# A nanobody against a putative quinol monooxygenase

The binder covers a largely helical, partly acidic surface of a putative quinol monooxygenase from Acuticoccus, along with a neighboring loop and the edge of a sheet.

Target sequence: MPKVAILPIFELRPGCRPDFVARVKRQRDDTLREEPGCLRFDVLEPDIASDRVVLYEVYETQDDLDRHRETAHYASFREDTDPLVQSVDRSVFTVLD

Starting nanobody: EVQLVESGGGLVRAGGSLRLSCAASLRISSDSIRHVGWFRQDPGKEREFVAAINWRRGTTSYPDSVKGRFTISKDNARNAVYLQMNNLKPEDTAVYYCAVALKRNGGYPTFDYWGQGTQVTVSS

This is the structural model for those sequences.
């Protein structure tokens, strides 16, 4: 089965970037520690000054991504950060070998 | 239909304080609320996030521009939400709106209901 990637692009509310970055780094650490199916989780910042943060996540299977979104640590991350987020643009990708 | 009404705005000198209140015309069930927030808007600009409180957990969020000066709180007995604004600055002058985000399945939530706004004016 092919690996699955997501590339969420967060548009953050003004002045919320430092708190969002701190919290999403903990989410990264929790995900990598608790989910063997999470193969990669990077927190990226754009080259230009902006209120954007990008994540690059790779999962072994689609089922692993689905389970990720059902975890308690993911729910906690969402509750802490949803007010900080203006919008999210995301798509699911299949990793080509 | 839920209607939200803000009160407590007015004219205040820089360094002063105001307390805004938010009330619903219909009772909002605590089971349906995810967040309550405060926003502000200058004429011709988009609304700026000011504060939010997670209804279940009571955790609060603020942007850097108001952190340490503003406090969002709720009073379960009165079913009310407040924004305490201290050490006000001329740049805090805006129309202030309360907003309610309801629980949703999937996706990122938006704030679903908005008040009509209350004017806060901070003179130097």
């Amino acid at each position: 089965m092919p690996k699955v990637a997501i590339l969420p692009i967060f548009e953050l509310r003004p002045g919320c970037r430092p708190d969002f970055v701190a919290r999403v780094k903990r989410q990264r650490d929790d995900t990598l520690r608790e989910e063997p199916g999470c193969l990669r989780f990077d927190v990226l910042e754009p080259d230009i000054a902006s209120d954007r943060v990008v994540l690059y996540e790779v999962y072994e299977t689609q089922d692993d991504l689905d389970r990720h979104r059902e975890t308690a640590h993911y729910a906690s991350f969402r509750e802490d950060t949803d007010p900080l987020v203006q919008s999210v643009d995301r798509s699911v990708f299949t990793v080509l070998d | 239909e839920v209607q939200l009404v803000e009160s407590g705005g007015g004219l205040v000198r820089a360094g002063g304080s105001l307390r805004l209140s938010c009330a619903a015309s219909l009772r909002i069930s605590s089971d349906s609320i995810r967040h309550v927030g405060w926003f502000r808007q200058d004429p011709g600009k988009e609304r700026e996030f000011v504060a939010a409180i997670n209804w279940r957990r009571g955790t609060t969020s603020y942007p850097d521009s108001v952190k340490g000066r503003f406090t969002i709180s709720k009073d379960n007995a009165r079913n009310a939400v407040y924004l305490q604004m201290n050490n006000l600055k001329p740049e805090d002058t805006a129309v202030y709106y309360c907003a309610v985000a309801l629980k949703r399945n999937g996706g990122y939530p938006t704030f679903d209901y908005w008040g009509q706004g209350t004017q806060v004016t901070v003179s130097s």

On the target, R78, E79, D80, D82 and P83 form a helical patch, flanked by strand residues V88 and R90. The nanobody's CDRs meet this patch, while its framework covers target R13, G15, C16 and D19. Numbering is sequential along each chain, without an antibody scheme.

All structures and effects here come from comparing computed models, and none is measured. Each trial changes binder residues in the template, the best design so far, which is initially the starting nanobody.

## Trial 1: A52→I, Y108→G, F111→K

A52 in CDR2 rests on target P83. In CDR3, Y108 lies against target F10, R78, D82 and V88, and F111 grazes R13. Predicted affinity for this variant is lower than the template's. No reliable pose emerges, and losing two aromatic rings may contribute.

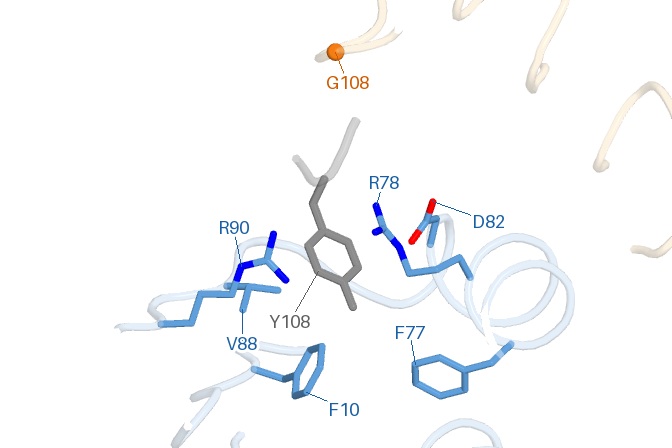
Y108→G overlaid on the template's pose near F10, R78, D82 and V88, with the old side chain gray, the new orange and target residues blue. Dashes in these pictures mark polar contacts in a single prediction; some don't hold up in repeat predictions, and the text doesn't count them.

## Trial 2: R34→H

R34 in CDR1 forms a salt bridge with target D82. Modeling suggests that histidine greatly loosens binding. The pose becomes uncertain, perhaps because the shorter side chain spans the gap poorly.

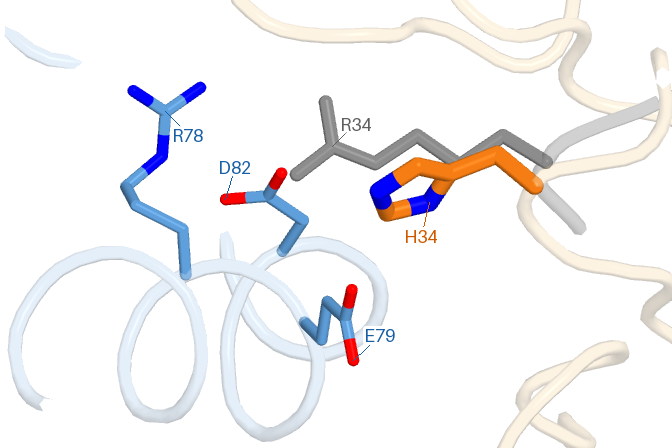
R34→H beside target R78, E79 and D82.

## Trial 3: R57→S, Y108→E

R57 in CDR2 pairs with target E79 and D80, while Y108 covers F10, R78, D82 and V88. Introducing both changes brings a predicted improvement, and this becomes the template.

S57 makes no lasting contact, and E108 only brushes target S87 and V88. However, binder R34 gains a hydrogen bond to the target's R78 backbone, and binder N54 one to E79. The loops may settle better, though neither change can be credited alone.

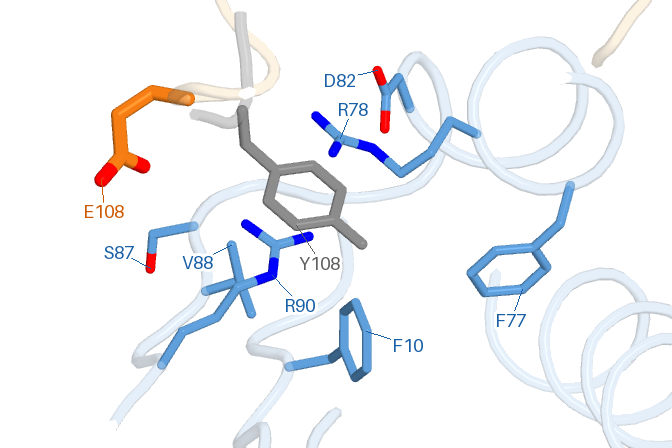
Y108→E near target R78, S87, V88 and R90.

## Trial 4: N54→F

N54 in CDR2 hydrogen-bonds to target E79. The mutant should bind far less avidly than the template. Its placement is unreliable, and a bulky nonpolar ring probably fits badly beside this acid.

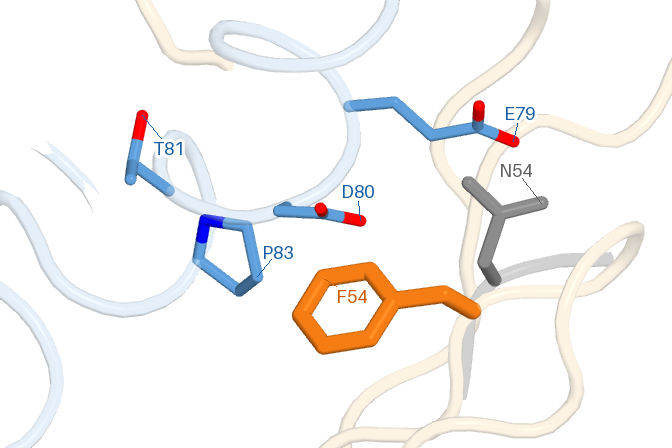
N54→F near target E79, D80 and P83.

## Trial 5: P109→K

P109 in CDR3 sits against target D82 and V85. With lysine, predicted affinity is much lower. No dependable pose remains, suggesting that proline's compact, rigid shape matters more than a possible charge pair.

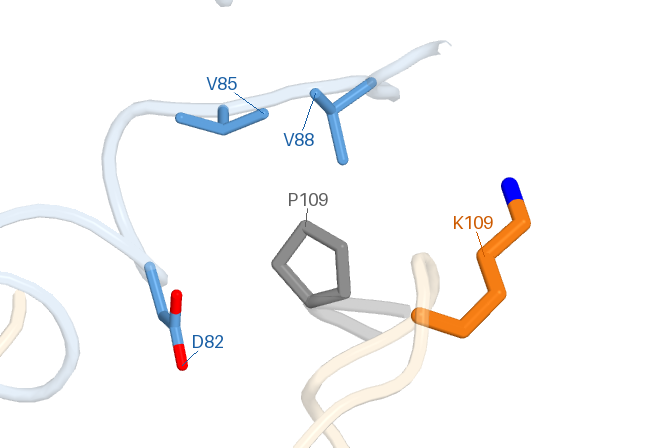
P109→K near target D82, V85 and V88.

## Trial 6: R34→Y

R34 bonds to target D82 and the R78 backbone and touches E79, but lies near R78's like charge. The modeled complex suggests that tyrosine greatly tightens binding, and the change is kept.

Y34 retains the backbone bond, hydrogen-bonds to D82 and lies against E79 and D82. It plausibly offers arginine's reach without the repulsion. Binder E108 also gains a salt bridge to target R78, although binder N54 loses its bond to E79.

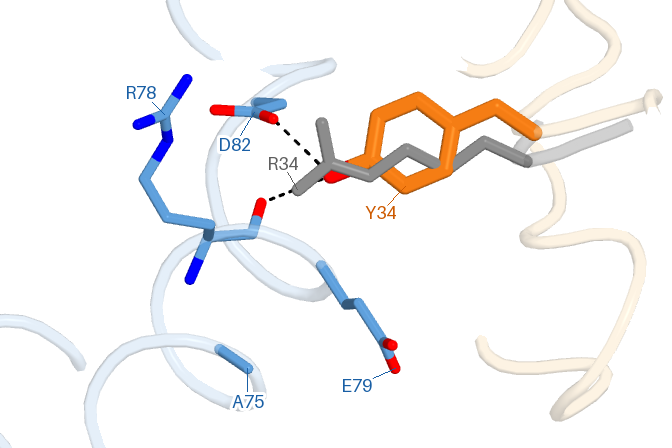
R34→Y among target R78, E79 and D82.

## Trial 7: H35→W, K103→R, E108→Y

H35 in CDR1 bonds to the target's E79 backbone and touches P83. K103 in CDR3 has no steady partner, and E108 pairs with target R78 and R90. Together the changes bring a steep predicted decline. Without a trustworthy pose, contacts cannot explain it.

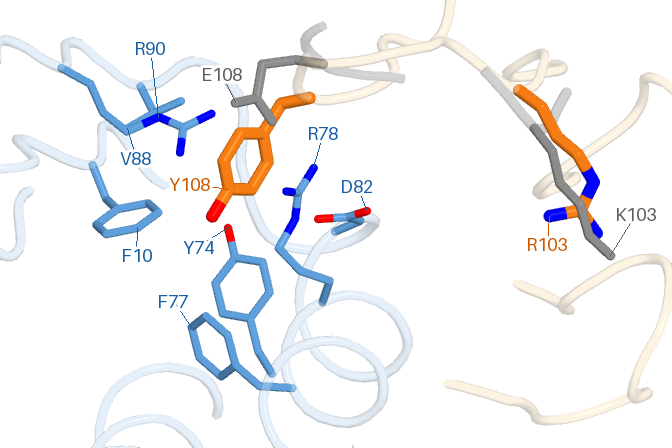
E108→Y and K103→R near target R78, D82, V88 and R90.

## Trial 8: H35→W, A101→M, K103→R

H35 touches target E79 and P83, while A101 and K103 in CDR3 hold no steady contact. This mutant should bind more avidly than the template, which it replaces.

W35 keeps the E79 backbone bond and the P83 contact, M101 reaches target D82, and R103 forms a salt bridge with E79. Binder F111 settles onto target R13 and P83, and binder N54 regains E79. Fuller packing probably helps. Two changes are shared with trial 7, so their value appears to depend on positions 101 and 108.

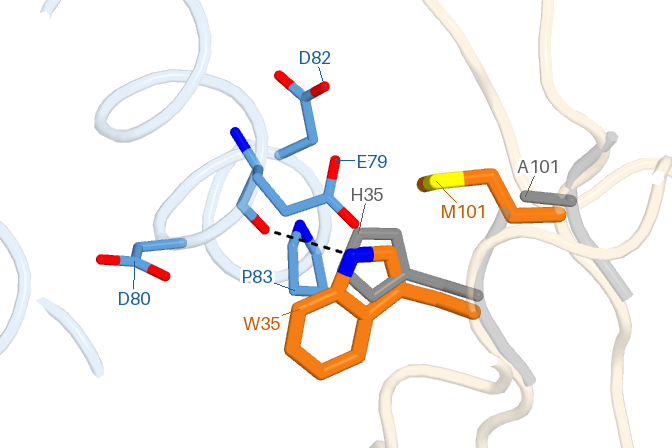
H35→W and A101→M near target E79, D82 and P83.

## Trial 9: W35→Y, L102→T

W35 meets the target's E79 backbone and P83, while L102 in CDR3 has no regular partner. Predicted affinity is similar, and the template stands. Y35 reproduces tryptophan's contacts and T102 stays uninvolved, so either ring seems to serve.

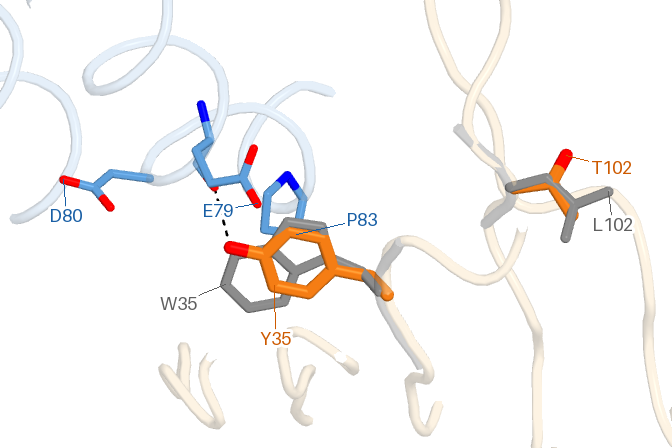
W35→Y and L102→T near target E79, D80 and P83.

## Trial 10: Y34→N, N54→L, F111→V

Y34 grips target R78, E79 and D82, N54 bonds to E79, and F111 covers R13 and P83. Modeling suggests that these changes greatly loosen binding. No convincing pose results, and any of the three could be responsible.

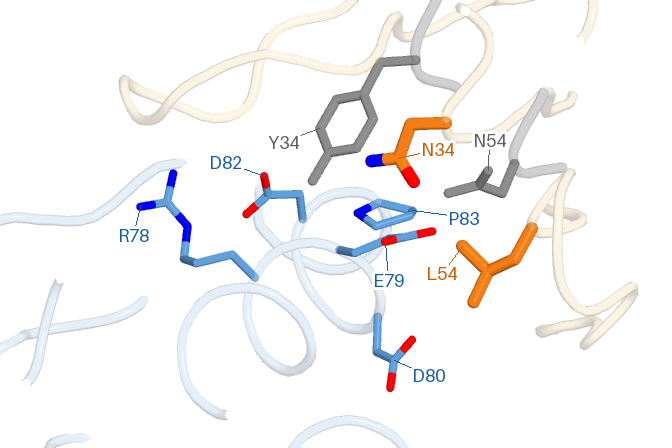
Y34→N and N54→L near target R78, E79 and D82.

## Trial 11: W35→Y, N105→S, E108→Y

W35 touches target E79 and P83, and N105 in CDR3 lacks a steady partner. E108 pairs with target R78 and R90 but lies near acidic D82. The changes bring no real shift in predicted binding and are not kept.

Y35 holds the same contacts and S105 stays free. Y108 lies against target F10, R78, V88 and R90, apparently trading salt bridges for packing. Tyrosine here is therefore unlikely to explain trial 7 by itself.

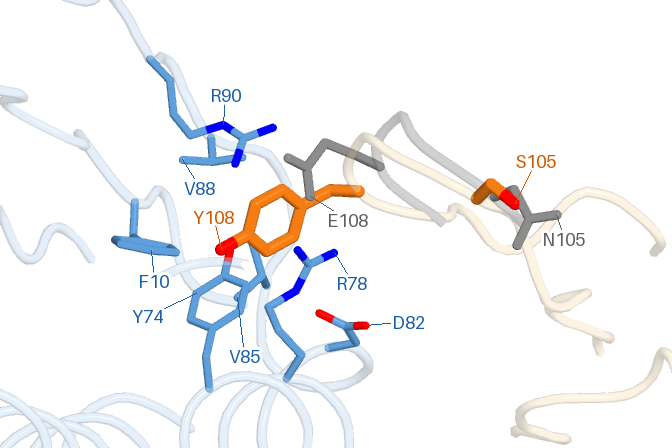
E108→Y and N105→S near target F10, R78, V88 and R90.

## Trial 12: S61→K, G107→S, E108→R

S61 in CDR2 skims target D80, P83 and L84, G107 in CDR3 grazes R78, and E108 bridges R78 and R90. The mutant should bind about as avidly as the template, which remains.

K61 bonds to the target's D80 backbone and touches L84, while S107 has no stable contact. R108 pairs with target D82 but approaches R78 and R90. On this mixed surface, either charge seems to meet both attraction and repulsion.

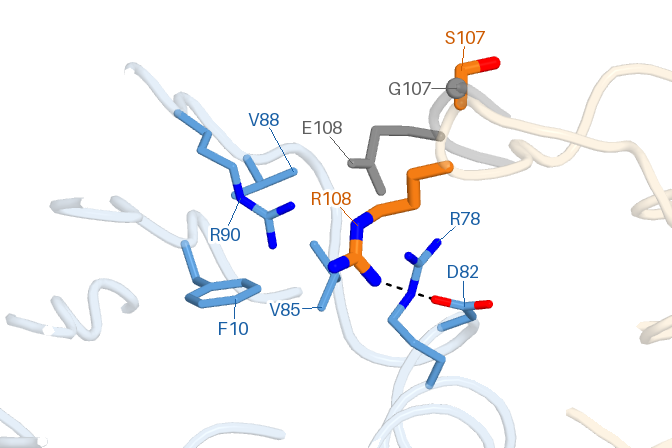
E108→R and G107→S near target R78, D82 and R90.

## Trial 13: N54→K, P109→K

N54 bonds to target E79, and P109 rests on D82. With both lysines, predicted affinity is far lower. The pose is unresolved, and P109→K, already damaging alone, may be enough to explain the loss.

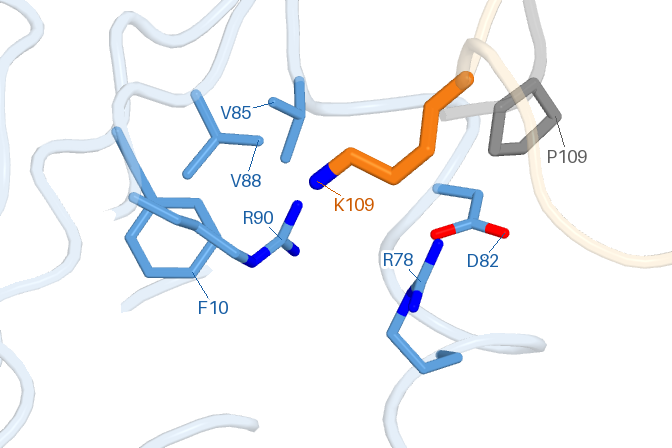
P109→K near target R78, D82 and V85.

## Trial 14: N54→P, R103→Y

N54 and R103 both engage target E79, by hydrogen bond and salt bridge respectively. The model suggests that replacing them loosens binding sharply. P54 merely leans on E79, Y103 finds no partner, and binder E108 loses its bridge to target R78. Leaving E79 without these polar partners is a likely cause.

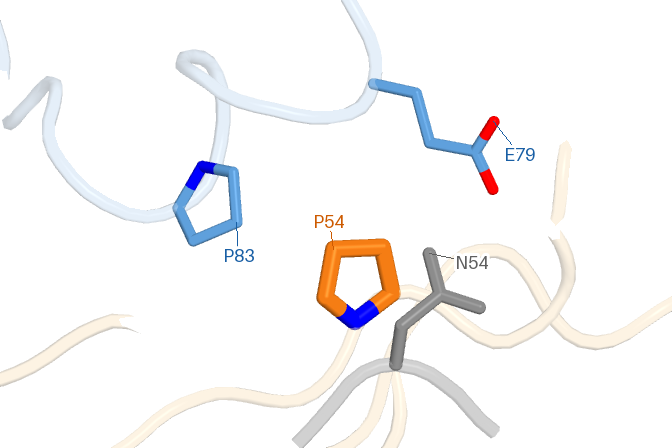
N54→P beside target E79 and P83.

## Trial 15: Y34→D, S61→D, G107→R

Y34 bonds to target D82 and the R78 backbone, S61 lies lightly near D80, and G107 skims R78. Introducing the three charges brings a large predicted decline. No credible pose is found, possibly because each sits near a like charge on the target.

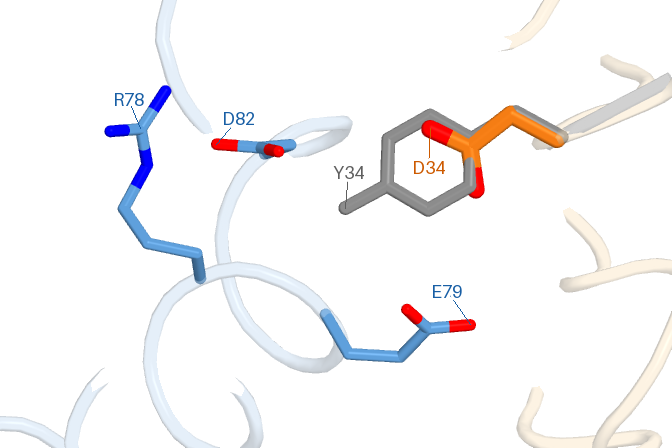
Y34→D overlaid on the template's pose near target R78, E79 and D82.

## Trial 16: Y34→S

Y34 spans target R78, E79 and D82. The serine mutant should bind much less avidly than the template. S34 only brushes E79, and binder R103 and E108 lose their bridges to target E79 and R78. A hydroxyl evidently needs the ring's reach and bulk, which may also steady neighboring contacts.

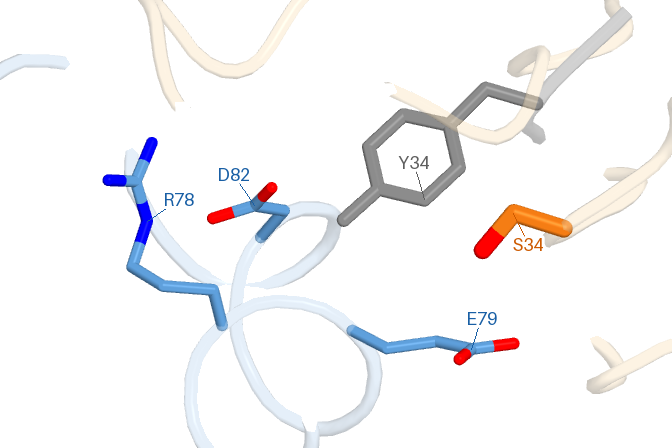
Y34→S beside target R78, E79 and D82.

## Trial 17: W35→Y, M101→L, F111→L

W35 meets target E79 and P83, M101 touches D82, and F111 covers R13 and P83. This variant's predicted affinity is far lower, and its pose is doubtful. Since Y35 is tolerated in other trials, one or both leucines probably fit poorly.

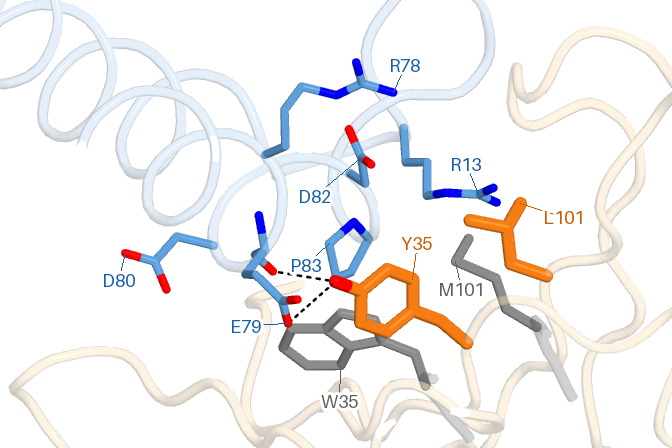
W35→Y and M101→L near target E79, D82 and P83.

## Trial 18: Y34→H, S61→K, R103→N

Y34 bonds to target D82 and the R78 backbone, S61 skims L84, and R103 pairs with E79. The modeled complex suggests much looser binding. H34 bonds to D82 but misses the R78 backbone, K61 touches L84, and N103 loses E79. The shorter side chains at 34 and 103 are the likeliest causes.

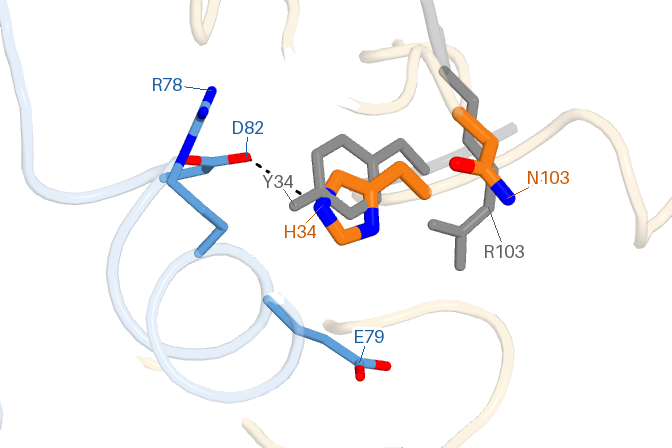
Y34→H and R103→N near target R78, E79 and D82.

## The resulting design

The best design is that of trial 8, carrying R34→Y, H35→W, R57→S, A101→M, K103→R and Y108→E. Its interface is modeled with confidence, and its predicted binding is far stronger than the starting nanobody's.

Final sequence: EVQLVESGGGLVRAGGSLRLSCAASLRISSDSIYWVGWFRQDPGKEREFVAAINWRSGTTSYPDSVKGRFTISKDNARNAVYLQMNNLKPEDTAVYYCAVMLRRNGGEPTFDYWGQGTQVTVSS

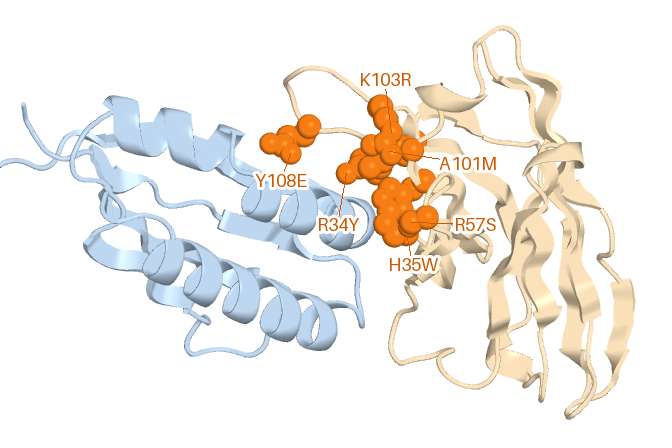
The final complex, with the target pale blue, the binder pale orange and changed side chains as orange spheres.

## What this target wants

The predictions favor a close fit to the target helix from R78 to P83. The clearest preference is tyrosine at binder position 34, long and neutral, bonding to both D82 and the R78 backbone. Tryptophan or tyrosine at 35 covers P83, and proline at 109 sits against D82. Evidence from combined changes supports M101 against D82, R103 paired with E79, and F111 over R13 and P83. Asparagine suits position 54, beside E79.

Position 108 is permissive, accepting glutamate, tyrosine or arginine in suitable company. Binder framework residues F39, F49, P63, D64 and K67 hold target R13, G15, C16 and D19, but are never varied.

The predictions disfavor short side chains at 34, bulk at 54 and lysine at 109. Adding positive charge simply because the patch is acidic is no dependable route, since shape and reach appear to matter at least as much.